# Mutations of a minibinder against 5-carboxymethyl-2-hydroxymuconate delta-isomerase

A tryptophan in a surface loop marks the site considered here on the target, 5-carboxymethyl-2-hydroxymuconate delta-isomerase. Beside it, an isoleucine forms part of a hydrophobic patch, with a glutamate to one side and a glycine-rich loop to another. The binder is a 67-residue miniprotein. None of its versions has been made or assayed, so all structures and effects on binding are predictions.

Target sequence: MKSSNTICGPGDPIQLPPNSTQVDYEAEFAVVIGKGGTRIPEESAYEHVAGYMILHDVTARDMQFGDKQWFRGKSCDTFAPTGPWIVTRDEVPDPHNLRISLTLNGETMQDSSTSNLIFKVPYLVSYLSQSLTWKAGDLISTGTPPGVGVFRKPQVFMKAGDSASVTVEGLGTLTNPVVGAPRN

Starting design: LNERFIYHLVYGKIGDETPPKILSVEPVKDGNVTRVYVKARDKDGNIRRFLITFDAEEDLLSIEQLR

Folding the sequences together gives this model.
């Protein structure tokens, strides 16, 4: 779950917060709602999908584990790069067979497939709609593949001067530079 | 209407690496639907025109490129 202040676009910098040393990458395939609703059955879930786009679910691991709640670690300004565009549902006949990868400075850190998602698109649309009302334009995060930096040995975190790129087959590539916190 | 949603839909239909420039967004109500006419300039300077249709609940019904 991320708050609206996190959203930024292609090429916008990911800003490292001054109070974290463990800012991590997470490549995600995201669902874009096109038709609103609540309590949506799985059988009709795709009728509510406009299409898909890429999400980079940036996370401060020291905040995430230190708080014992994931919200703050995922809610810093610029921590939800999204884009570059929406690919409409009709152009993606099988959303569960797309390669998904992330590179950090050109080095592959995550490389998987949307076929490995534990929770499929119809389930996510339906399940979340039992607790909230979807509106056209809403995004659903579907989770991230293996290879996040906190669980690597040695651990890898993003630092100022890095460039992160997320690619999902058929959806393009989302690239954002990483910069240090602004001085105040 | 959600301008960011409209922008990302149009950008995706153009499909250029370089973002298009949106020149106009003109919603026109027609009974129970809203027709949104979008004019954009692509990376090569070509004018692209789109029609996006929403229902009364602002749900997306269709997007098509116009000639």
């Amino acid at each position: 779950m991320k708050s609206s202040n996190t959203i930024c676009g292609p090429g916008d910098p990911i800003q490292l917060p001054p109070n974290s040393t463990q800012v991590d990458y997470e490549a995600e395939f995201a669902v874009v709602i096109g038709k609103g609703g609540t309590r949506i059955p799985e059988e009709s879930a795709y009728e509510h999908v406009a299409g898909y786009m890429i999400l980079h679910d940036v996370t401060a691991r020291d905040m995430q584990f230190g708080d014992k709640q994931w919200f703050r670690g995922k809610s810093c300004d610029t921590f939800a790069p999204t884009g570059p565009w929406i690919v409409t549902r009709d152009e993606v006949p099988d959303p569960h067979n797309l390669r998904i990868s992330l590179t950090l400075n050109g080095e592959t850190m995550q490389d998987s497939s949307t076929s490995n998602l534990i929770f499929k698109v119809p389930y996510l649309v339906s399940y979340l709609s039992q607790s909230l009302t979807w509106k056209a334009g809403d995004l659903i995060s579907t989770g991230t593949p293996p290879g996040v930096g906190v669980f690597r040995k040695p651990q890898v975190f993003m630092k100022a001067g890095d460039s992160a790129s997320v690619t999902v087959e058929g959806l393009g590539t989302l690239t954002n530079p990483v910069v240090g916190a602004p001085r105040n | 209407l959600n301008e960011r949603f409209i922008y990302h839909l149009v950008y995706g239909k153009i499909g250029d690496e370089t973002p298009p420039k949106i020149l106009s967004v003109e919603p026109v109500k027609d009974g129970n639907v809203t027709r949104v006419y979008v004019k954009a300039r692509d990376k090569d300077g070509n004018i692209r025109r789109f029609l996006i249709t929403f229902d009364a609940e602002e749900d997306l019904l269709s997007i098509e490129q116009l000639r």

In the starting design, the binder's first helix sets F5, H8 and L9 around target I86, with F5 also reaching V32, A50, A136 and G137. Further along, binder Y11 rests on target W85, and binder K13 meets target T88 and E91. A separate binder loop brings D59 and L60 against target G34, K35 and G36. Each variant is made from, and compared with, the best design so far, called the incumbent.

## H8→W

The mutation H8→W, in the binder's first helix, is expected to help. Histidine lies against target M53 and I86 and forms a main-chain hydrogen bond with I86. Tryptophan keeps these contacts and extends to T82 and L139, and its more hydrophobic ring plausibly suits this largely nonpolar surface. The variant becomes the incumbent.

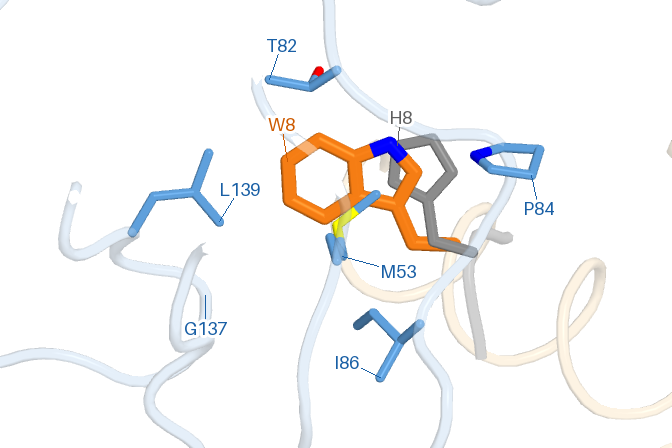
Binder H8→W, with the old side chain in gray, the new one in orange, and target residues including M53, T82, I86 and L139 in blue. In every panel, a dashed line is a polar contact in that particular model; the text follows the consensus of the predictions, so the two can differ.

## L60→E

Predicted binding is much weaker with L60→E in the binder loop. Leucine rests on target G34, and their backbones share a hydrogen bond. Glutamate gives up both interactions and lies against K35 instead. The binder shifts, gaining contacts with target W85 and G36, while F5 loses target A50 and A136 and W8 loses L139. A charge here seems to disturb the seating of the helix as well as the loop, and L60 is retained.

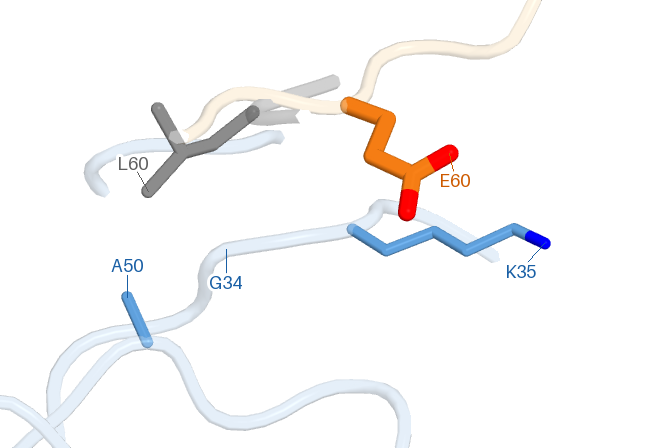
Binder L60→E beside target G34, K35 and A50.

## L9→D

The helix variant L9→D is far inferior by the score. Leucine contacts target I86, whereas with aspartate the binder has no reliable placement, so its new contacts cannot be described. The cost of burying a carboxylate against a hydrophobic side chain is a likely cause. The incumbent stands.

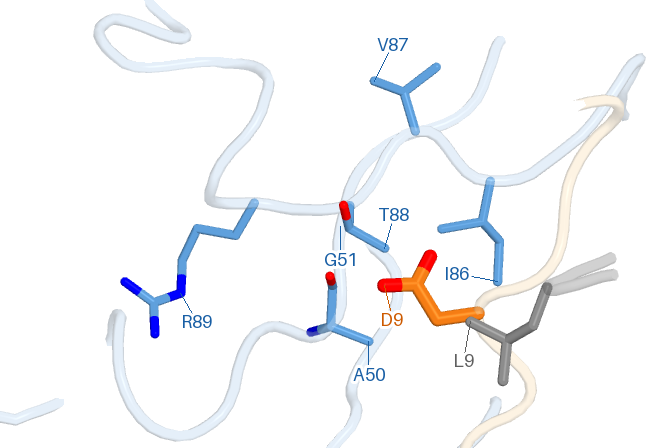
Binder L9→D, superimposed on the incumbent's pose, near target A50, I86, V87 and T88.

## G12→R

Placing arginine in the helix through G12→R is expected to hurt. Glycine only grazes target W85 and I86. Arginine lies against both, reaches V87 and forms a salt bridge with E91, while binder Y11 gains target P84. However, binder W8 loses its backbone hydrogen bond to I86, and L60 no longer rests on G34. The added bulk may prevent the close approach those interactions need, and the mutation is dropped.

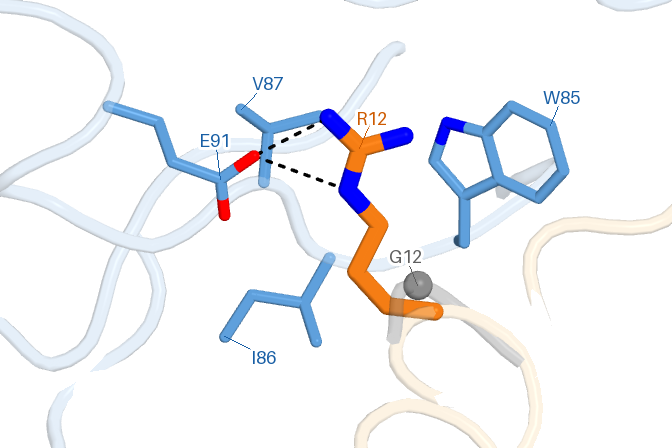
Binder G12→R with target W85, I86, V87 and E91.

## K13→E

With the charge reversal K13→E in the helix, predicted binding is weaker. In the incumbent, lysine makes only marginal contact with target T88 and E91, and glutamate finds no consistent partner. Because charges act at a distance, exchanging attraction to E91 for repulsion could matter even without close contact. K13 stays.

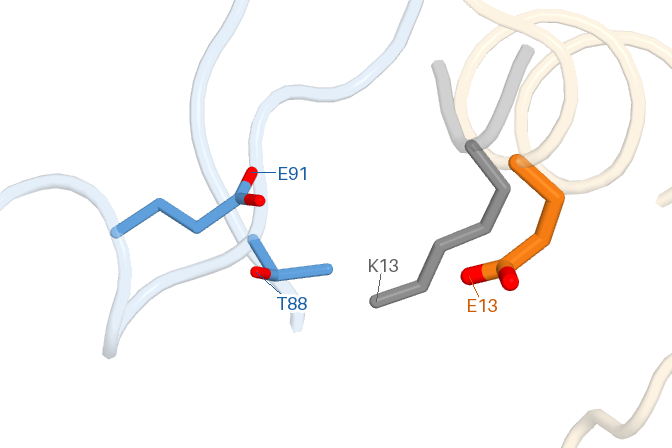
Binder K13→E near target T88 and E91.

## R4→M

R4→M, early in the helix, is inferior by the score. Arginine leans on target I7, but methionine keeps no stable contact with the target despite being hydrophobic. Arginine's reach or its polar tip may better suit this edge of the site, and it is kept.

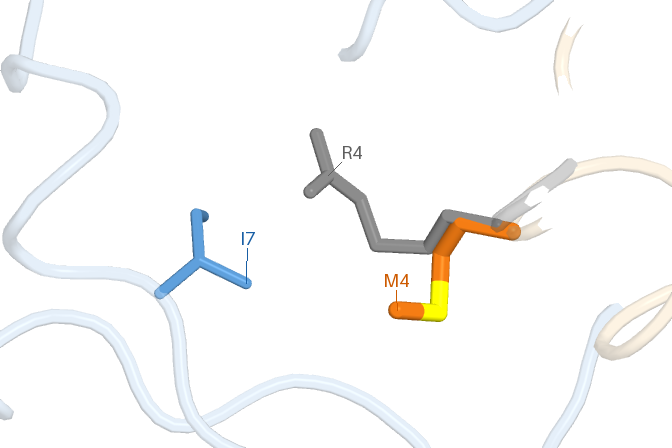
Binder R4→M and target I7.

## D59→E

The loop mutation D59→E is expected to hurt severely. Aspartate sits against target K35 and hydrogen bonds to the backbone of G36; with glutamate, the arrangement of the complex becomes uncertain. Since the charge is unchanged, the extra methylene is the probable fault, perhaps carrying the carboxylate past its backbone partner. The variant is set aside.

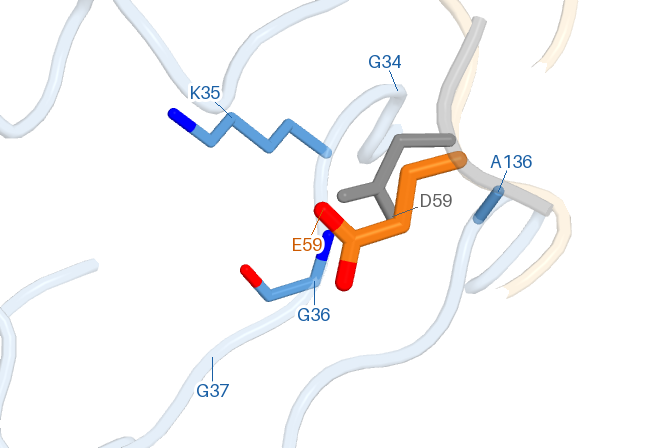
Binder D59→E beside target G34, K35, G36, G37 and A136.

## W8→L

Predicted binding is stronger with W8→L in the helix. Leucine keeps the contacts with target M53 and I86, including the backbone hydrogen bond, but no longer reaches T82 or L139. Binder R4 leaves target I7 and hydrogen bonds to T82, Y11 gains target P84, and K13 hydrogen bonds to target T88.

Both leucine and tryptophan outrank histidine, which suggests that hydrophobic character counts for more here than size. The smaller leucine may also leave T82 accessible to R4. This variant is the new incumbent.

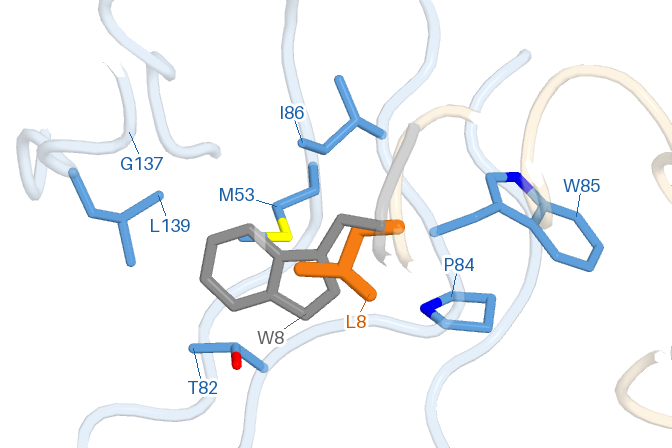
Binder W8→L among target residues including M53, T82, I86 and L139.

## D59→N

The loop variant D59→N is about level with the incumbent by the score. Asparagine reproduces aspartate's contact with target K35 and its hydrogen bond to the G36 backbone. Taken with the glutamate variant, this implies that length and hydrogen-bond geometry matter more than charge. With no clear gain, D59 remains.

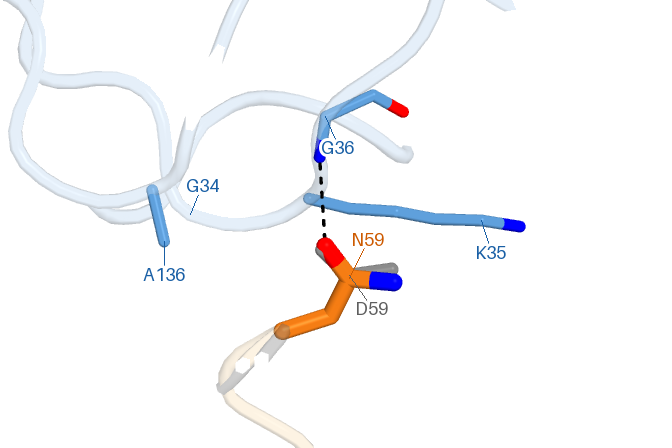
Binder D59→N beside target G34, K35, G36 and A136.

## L9→V

Shortening a helix side chain through L9→V weakens predicted binding. Valine still touches target I86, and the other changes are mixed: binder L8 gains target W85 and L60 gains A50, while F5 loses G137. These contacts do not clearly explain the result, although valine's shorter reach and lower helix propensity may contribute. Leucine is retained.

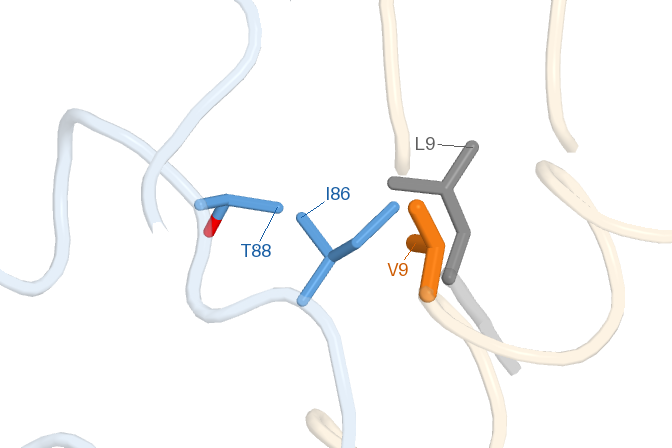
Binder L9→V with target I86 and T88.

## G12→P

By the score, the helix mutation G12→P is greatly inferior. Glycine lies at the margin of target W85 and I86, and the proline variant cannot be positioned with confidence. Proline lacks the amide hydrogen used in helical bonding and adds a rigid ring, so it may both distort the helix and crowd the target. The incumbent is unchanged.

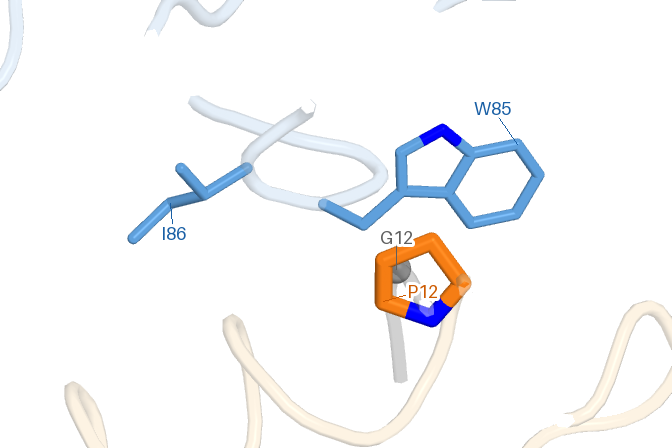
Binder G12→P next to target W85 and I86.

## G15→K

G15→K, in the loop after the helix, is superior by the score. Where glycine scarcely reaches target W85, lysine lies against it and forms a salt bridge with E91. Its hydrocarbon stem suits the indole ring, and its amino group complements the carboxylate. These gains apparently outweigh the packing lost between binder Y11 and target P84 and W85, and between binder K13 and target T88. K15 joins L8 in the incumbent.

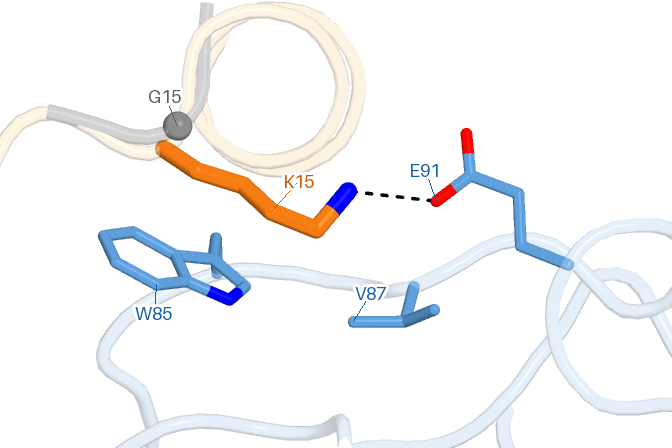
Binder G15→K with target W85, V87 and E91.

## G12→A

Adding a methyl group to the helix with G12→A makes predicted binding far weaker. Glycine now brushes target W85, I86 and E91, while the alanine variant yields no dependable binding geometry. Alanine normally favors helices, so this result, alongside those for arginine and proline, points tentatively to a lack of room at the interface. G12 is kept.

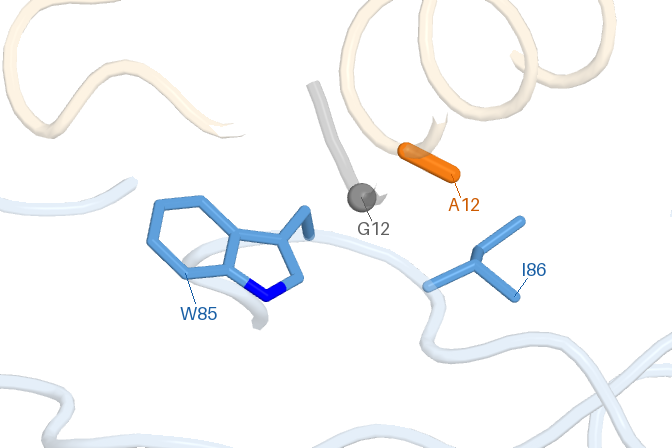
Binder G12→A next to target W85 and I86.

## N2→G

The mutation N2→G, in the loop before the helix, is expected to hurt substantially. Asparagine has only glancing contact with target A136 and G137, and glycine has none that persists. So small a change in contacts does not account for the size of the effect. Asparagine often caps the start of a helix, which offers one possible explanation. The mutation is not carried forward.

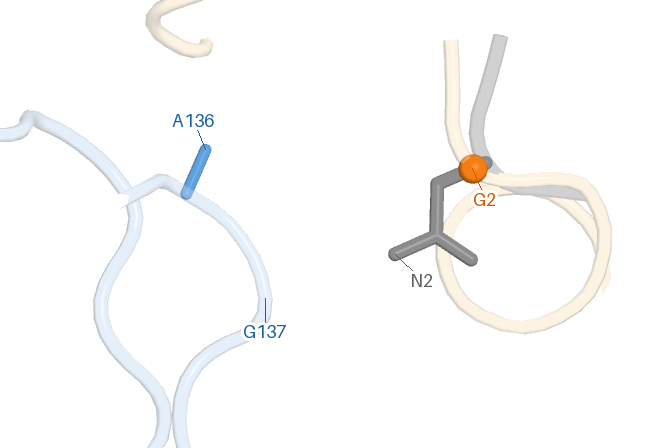
Binder N2→G near target A136 and G137.

## K15→Q

Predicted binding is essentially unchanged by K15→Q in the loop after the helix. Glutamine keeps the contact with target W85 but lacks the salt bridge to E91. The advantage of lysine over glycine may therefore owe more to covering the tryptophan, or to a less flexible loop, than to charge pairing. The incumbent keeps K15.

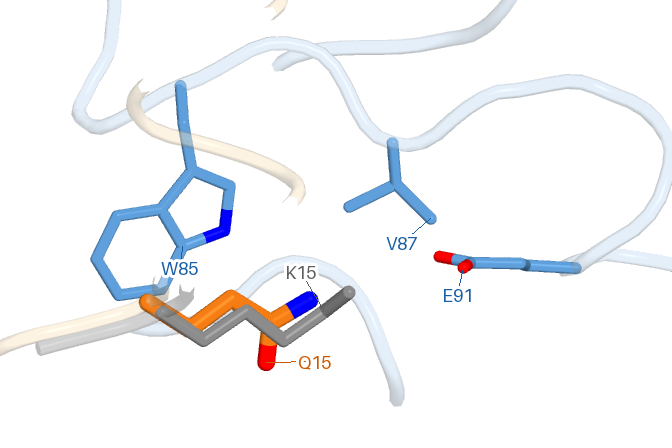
Binder K15→Q with target W85, V87 and E91.

## The final design: H8→L and G15→K

The best design overall carries H8→L, reached by way of tryptophan, and G15→K. It is far superior to the starting design by the score, and its interface is predicted with confidence.

Final sequence: LNERFIYLLVYGKIKDETPPKILSVEPVKDGNVTRVYVKARDKDGNIRRFLITFDAEEDLLSIEQLR

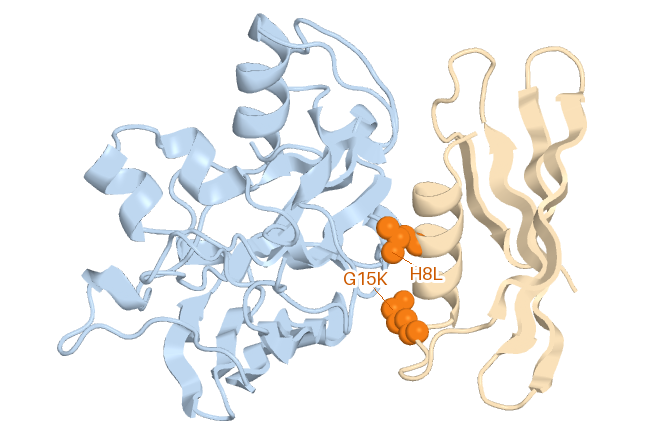
The whole final complex, with the target in pale blue, the binder in pale orange, and the mutated side chains L8 and K15 as orange spheres.

The predictions favor a binder that surrounds target I86 with the hydrophobic face of a helix. F5 spans the neighboring patch, although no variant tests it. Leucine is the best residue tried at position 8, where the backbone also bonds to I86, and at position 9. Binder position 12 is best left as glycine, even though arginine offers additional contacts.

Around this core, the predictions favor N2 before the helix, R4 within reach of target T82, K13 near target T88 and E91, and a long side chain such as lysine or glutamine at position 15 against target W85. The target's glycine-rich loop is best met by a short hydrogen-bonding residue, aspartate or asparagine, at binder position 59 and by leucine at 60. The changes to avoid are acidic residues at binder positions 9, 13 and 60, valine at 9, methionine at 4, glycine at 2, extra length at 59 and added bulk at 12.